Side-chain swaps in a minibinder against a Cellvibrio DUF3997 protein

The target is a DUF3997 domain-containing protein from an unclassified Cellvibrio, and the sequence used may be just one domain of it.

Target: MKRVLLLFFAFFLSGCDSGTEWRDGKYEVIWIDTPGLSLNLNVGDGASVERVPPNVVAVGGNSHYIVVKQSNIKSKEIAYFYLEKEKDNIYKNANEIMKGPLSEAKFIELSRRLGLPKFTKEFHY

The site consists mostly of strands and loops, which the starting binder, a 64-residue minibinder, meets with two helices and a short strand near its tail.

Starting binder: QSVDELIKEVIQELYEQGVEDVKISDIIYEILKEKLKGKDEEYVKEFSEKFSNVIENLRLRKRQ

Predicted complex (target, then binder):
């Protein structure tokens, strides 16, 4: 009885083994199979390239930038990242595009200098 | 067919076949062997450089 019921619920839940929690054009904050949210750039048809690995706890964007606040899964240390949308494409490696990890102090300084967007979505996991 | 278009075609085929770990799959070798057949050295060089960057961070959602 319990195994049949669990399989029944797993069937309905396993119809979606990924989810999108935030989107800005082709940029998405998503989860796939593993705990935690990551920032990704969509390639199309169920494929994406990862820009910031888990665990993304806040994100924001404007016409030029994406900003990310990340909590390291193991240490729980907070790190900040940003990217320039115009310099990004799927054929570049994440280490060529992402700026970070940054301390909060350095991120605040850069945010003022560059006009980085505010964090507009927070994730509570 | 441009290199960029072929890369997207390969990614779509990997997705359709349900490949879970693109970095260790022998199916990639078979796909690339067929798709790059007849291409000149310059084409293959451009493909290799771009594809290696894409595959490094590639994530595939499971098919529904």
């Amino acid at each position: 009885m319990k195994r049949v019921l669990l399989l029944f619920f797993a069937f309905f839940l396993s119809g979606c083994d990924s989810g999108t929690e935030w989107r800005d054009g082709k940029y998405e904050v998503i989860w796939i199979d593993t705990p935690g949210l990551s920032l990704n750039l969509n390639v199309g048809d169920g494929a994406s390239v990862e820009r910031v690995p888990p665990n993304v706890v806040a994100v924001g964007g404007n016409s030029h930038y994406i900003v990310v606040k990340q909590s390291n899964i193991k240490s729980k240390e907070i790190a900040y990242f940003y990217l320039e949308k115009e310099k990004d494409n799927i054929y570049k490696n994440a280490n060529e595009i992402m700026k970070g990890p940054l301390s909060e102090a350095k991120f605040i300084e850069l945010s003022r200098r560059l006009g980085l967007p505010k964090f507009t979505k927070e994730f509570h996991y | 067919q441009s290199v960029d278009e072929l890369i997207k075609e390969v990614i779509q085929e990997l997705y359709e076949q349900g490949v879970e770990d693109v970095k260790i799959s022998d199916i990639i070798y078979e796909i690339l062997k067929e798709k790059l057949k007849g291409k000149d050295e310059e084409y293959v060089k451009e493909f290799s450089e771009k594809f290696s960057n894409v595959i490094e961070n590639l994530r595939l959602r499971k098919r529904q």

All structures and binding effects here are computed, and would need experiments to confirm them. Each trial swaps residues in the parent, meaning the best binder so far.

1. Q: Would the binder bind better or worse after swapping arginine 59 to methionine and arginine 61 to phenylalanine? A: Far worse, by prediction, with no reliable pose. In the parent, Arg59 forms a salt bridge with the target's Glu50, while Arg61 forms one with its Glu28 and hydrogen-bonds to its Thr20. Greasy side chains can do neither, which probably explains the loss, though the blame can't be divided.

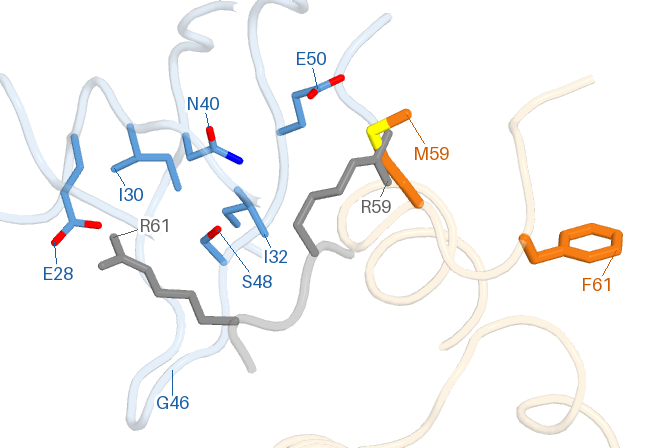
Arginine 59 to methionine and arginine 61 to phenylalanine, overlaid on the parent's pose near target Glu28, Ile32 and Glu50, with old side chains gray, new ones orange and target residues blue. In every panel, a dashed line is a polar contact in that particular model; some don't hold up in repeat predictions, and the text doesn't count them.

2. Q: After glutamine 12 to glutamate and leucine 58 to phenylalanine, how well does this binder bind? A: Probably far less well, and its placement becomes uncertain. Gln12 only grazes the target's Asp45, and Leu58 its strand from Ala47 to Val49. Glutamate might repel the aspartate, or the ring might crowd the strand.

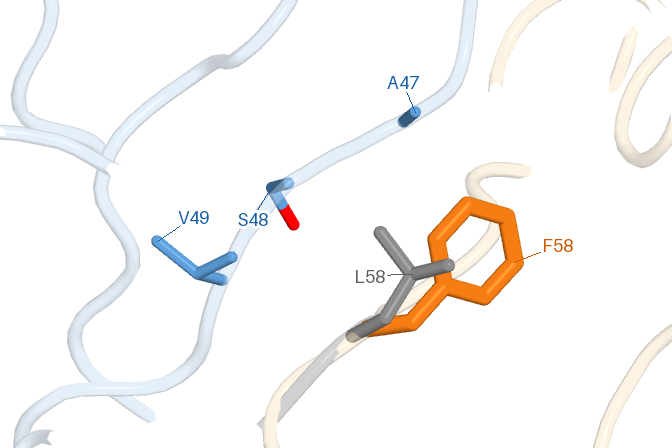
Leucine 58 to phenylalanine, overlaid on the parent's pose beside target Ala47, Ser48 and Val49.

3. Q: Following isoleucine 24 to phenylalanine, how does the binder compare with the parent? A: It is predicted to bind comparably. Neither side chain at this loop position keeps contact with the target. Elsewhere, the binder's Lys62 loses its salt bridge to target Asp33 and Arg61 leaves target Ile30, at no evident cost. The parent stays.

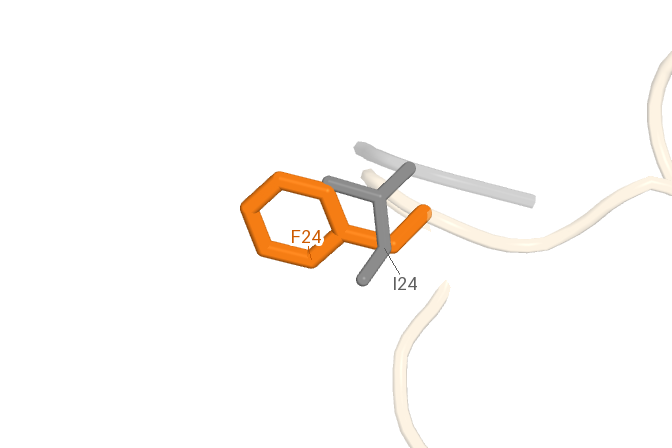
Isoleucine 24 to phenylalanine, with no target residue close enough to draw.

4. Q: Would a variant with aspartate 4 to glutamate and asparagine 53 to valine bind better or worse than the parent? A: Far worse in the model, which finds no dependable pose. Asp4 rests on the target's Tyr91 and shares a backbone hydrogen bond with it. Asn53 hydrogen-bonds to that tyrosine's backbone, which valine's side chain cannot do, making it the likelier culprit.

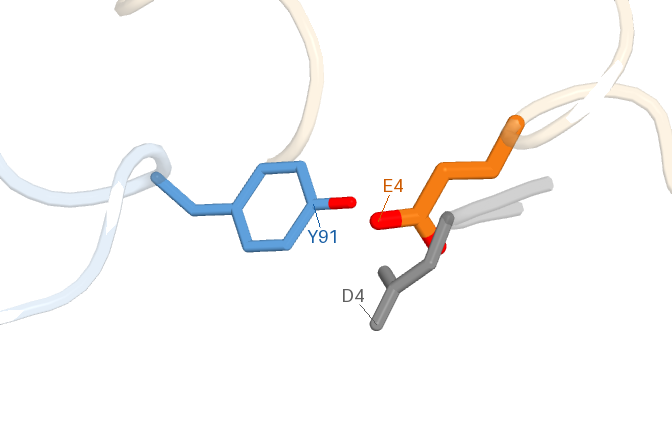
Aspartate 4 to glutamate, overlaid on the parent's pose beside target Tyr91.

5. Q: Where do aspartate 4 to isoleucine and valine 54 to tryptophan leave the binder relative to the parent? A: Far below it in predicted binding, without a settled pose. Both original residues lie against the target's Tyr91. Tryptophan may be too large for valine's space, but the lost polarity at position 4 could also matter.

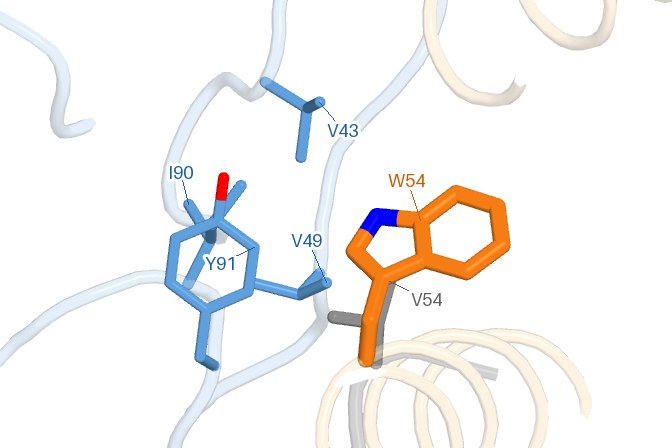
Valine 54 to tryptophan, overlaid on the parent's pose near target Val43, Val49, Ile90 and Tyr91.

6. Q: Would the binder bind better or worse after glutamate 56 to proline? A: Better, the model predicts, and this becomes the parent. Glu56 brushes the target's Asn93, whereas proline makes no lasting contact. The binder's Asn57 also loses a hydrogen bond to target Ala94, and Arg61 leaves target Ile30, so contacts don't explain the gain. Proline may stiffen the backbone where the third helix gives way to the strand.

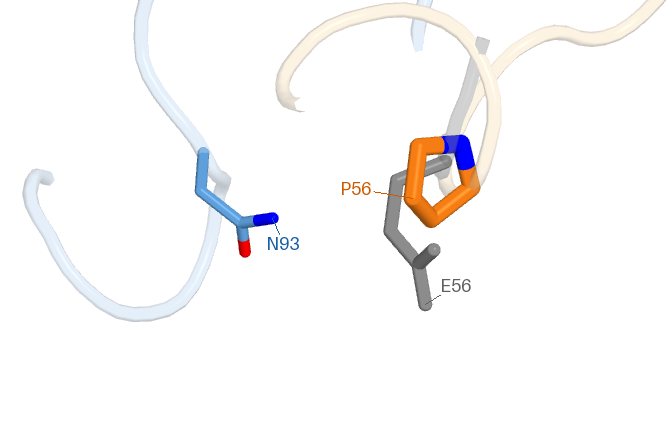
Glutamate 56 to proline, beside target Asn93.

7. Q: After serine 48 to asparagine, how well does this binder bind? A: Probably about as well as before, so the swap is dropped. Neither small polar residue engages the target from this spot in the third helix. The binder's Lys62 again loses its salt bridge to target Asp33, suggesting that link is dispensable.

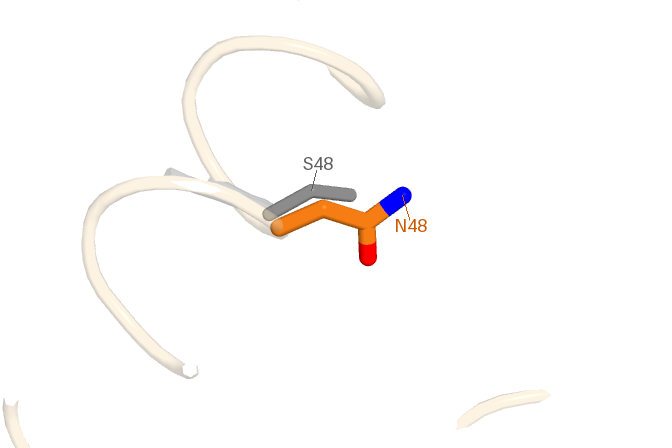
Serine 48 to asparagine, with no target residue within drawing range.

8. Q: Following tyrosine 15 to leucine, how does the binder compare with the parent? A: It is expected to bind worse. Tyrosine lies against the target's Asp45 and Gly46, while leucine shifts to Gly46 and Ala47. The binder's Ile11 loses target Val43, and extra packing by Arg59 and Arg61 doesn't compensate. A flat ring may cover this glycine-containing loop better than a branched chain.

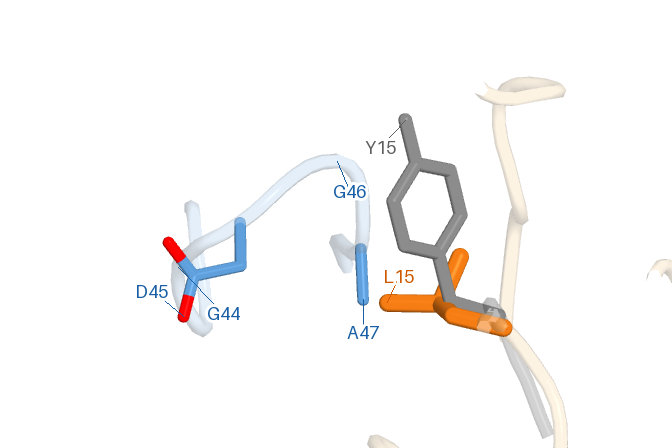
Tyrosine 15 to leucine, beside target Gly44, Asp45, Gly46 and Ala47.

9. Q: Would the lysine 50 to tryptophan variant bind better or worse than the parent? A: Far worse, by prediction, with no trustworthy pose. Lys50 packs against the target's Tyr91. A slim, flexible chain can lie along an aromatic ring where a rigid indole may not fit.

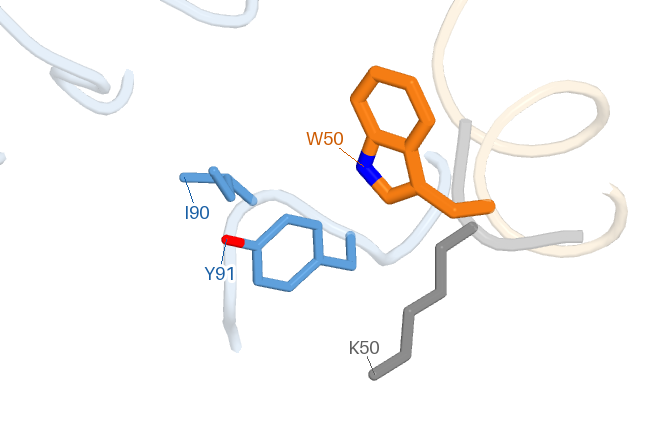
Lysine 50 to tryptophan, overlaid on the parent's pose near target Ile90 and Tyr91.

10. Q: Where does the leucine 60 to isoleucine variant land relative to the parent? A: Below it in predicted binding. Leu60 sits against the target's Ala47, but isoleucine only skims that residue and Gly46. Moving the branch closer to the backbone seems to spoil the fit.

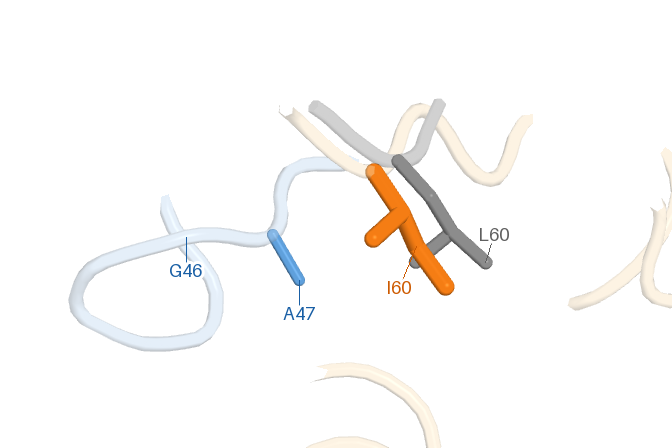
Leucine 60 to isoleucine, beside target Gly46 and Ala47.

11. Q: Would the binder bind better or worse after lysine 50 to proline? A: Far worse, apparently, as the model cannot place it with confidence. Proline lacks lysine's reach toward target Tyr91 and may kink the helix. Like tryptophan, it also removes a flexible, positively charged chain.

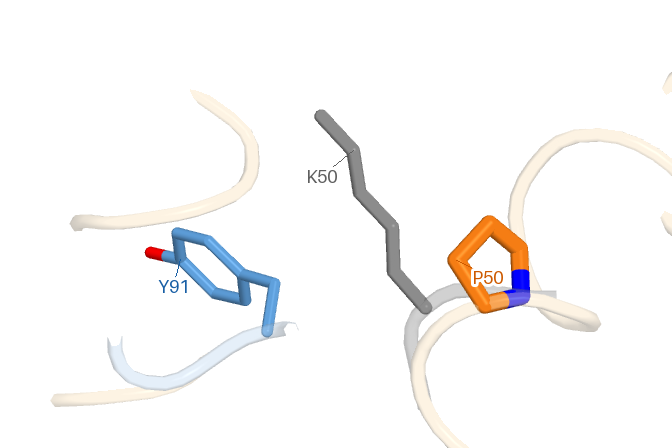
Lysine 50 to proline, overlaid on the parent's pose beside target Tyr91.

12. Q: After lysine 8 to leucine and isoleucine 24 to phenylalanine, how well does this binder bind? A: Probably about as well as the parent, which stays. Lys8 packs on the target's Ile90 but sits near the like charge of its Lys26. Leucine removes that charge yet only grazes target Val43, Ile90 and Tyr91, so the effects may cancel. Position 24 remains off the interface.

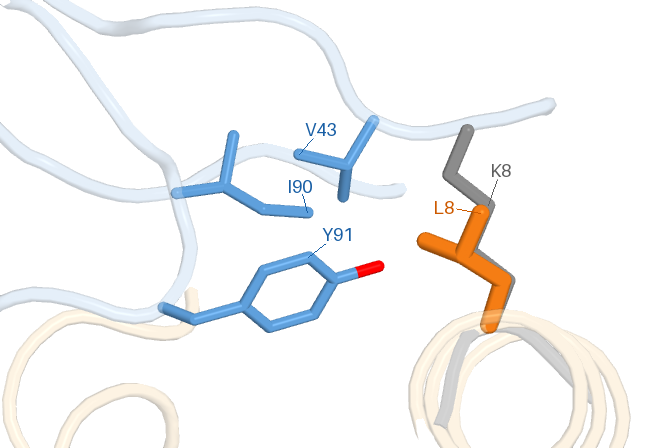
Lysine 8 to leucine, near target Val43, Ile90 and Tyr91.

13. Q: Following aspartate 4 to glutamate and isoleucine 55 to leucine, how does the binder compare with the parent? A: It is predicted to bind better, and both swaps carry forward. Glu4 keeps aspartate's contacts with target Tyr91, and position 55 stays clear of the target. The binder's Asn53 gains packing on Tyr91 and Val54 on target Ile90, while Ile11 loses target Val43. The third helix may seat more snugly, though neither swap can be credited alone. Glutamate being tolerated here points further toward valine 53 in trial 4.

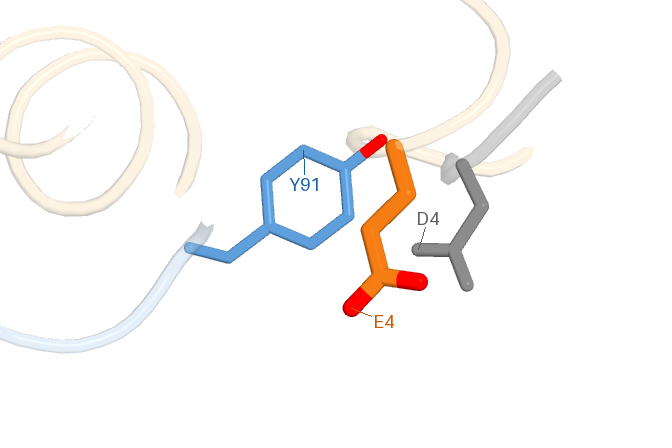
Aspartate 4 to glutamate, beside target Tyr91.

14. Q: Would a variant with lysine 8 to leucine and leucine 32 to valine bind better or worse than the parent? A: Better, by prediction, making it the new parent. Lys8 only brushes target Tyr91 in this background, and leucine lightly touches target Val43 and Ile90 as well. Position 32, in the second helix, makes no stable contact either way. Leucine 8 brought no gain in trial 12, so valine may help indirectly, but the parents differ and the contacts don't settle it.

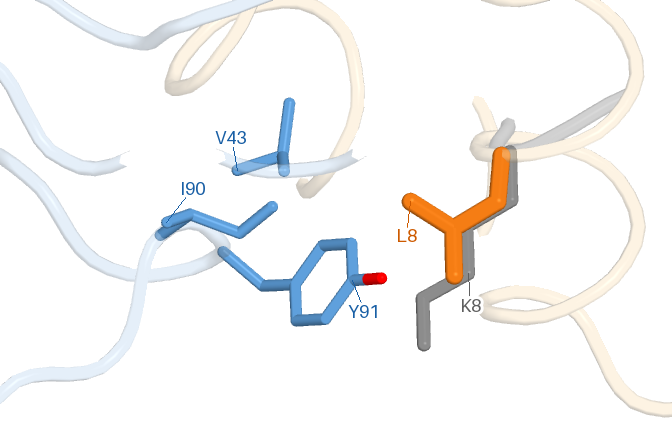
Lysine 8 to leucine, with target Val43, Ile90 and Tyr91.

15. Q: Where does isoleucine 24 to phenylalanine land relative to this parent? A: On par in predicted binding, so it is not kept. The loop position again stays away from the target, and seems indifferent to which of these hydrophobic side chains it carries.

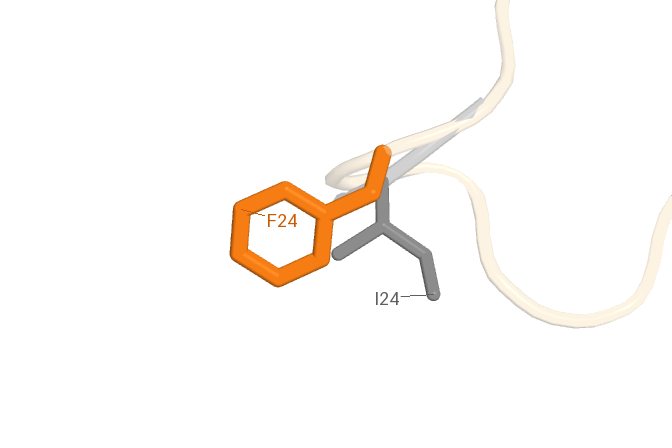
Isoleucine 24 to phenylalanine, with no target residue near enough to show.

16. Q: Would the binder bind better or worse after serine 25 to methionine and lysine 37 to alanine? A: Far worse in the model, with no convincing pose. Neither loop residue has a steady hold on the target in the parent, so contacts offer no explanation. The swaps may disturb the binder's own fold.

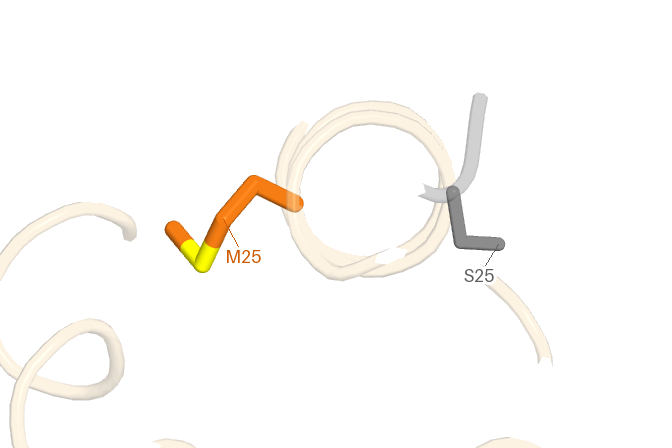
Serine 25 to methionine, overlaid on the parent's pose, with no target residue close enough to draw.

The best design comes from trial 14 and carries Glu4, Leu8, Val32, Leu55 and Pro56. It is predicted to bind far better than the start, with a confidently modelled interface.

Final binder: QSVEELILEVIQELYEQGVEDVKISDIIYEIVKEKLKGKDEEYVKEFSEKFSNVLPNLRLRKRQ

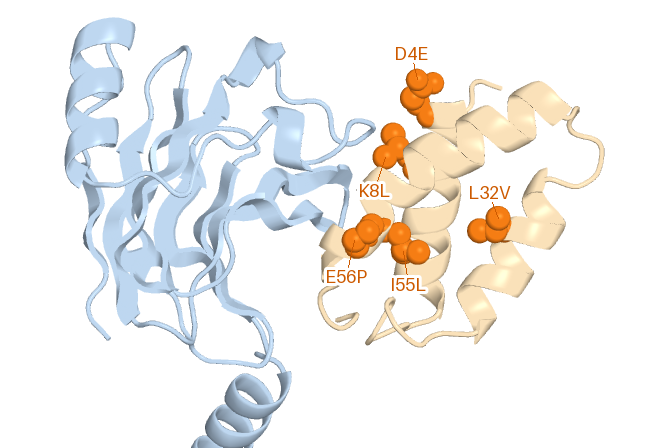
The final complex, with the target pale blue, the binder pale orange and side chains that differ from the start as orange spheres.

What does this target want? The predictions favor a close fit around its Tyr91, supplied by the binder's Glu4, Ile7, flexible Lys50, hydrogen-bonding Asn53 and compact Val54. They also favor backbone pairing of binder residues 57, 59 and 61 with target Glu50, Ser48 and Gly46, with Arg59 and Arg61 countering the charges of target Glu50 and Glu28. Between these patches, the binder's Tyr15 covers target Asp45 and Gly46, Gln12 hydrogen-bonds to the Asp45 backbone, and Leu60 fits against target Ala47. Proline suits binder position 56, just ahead of the strand.

The predictions argue against tryptophan or proline at binder position 50, leucine at 15 and isoleucine at 60. Paired swaps suggest, less firmly, avoiding hydrophobic replacements for the arginines or Asn53, extra bulk at 54 or 58, and negative charge at 12. Even the binder's loops away from the interface deserve care.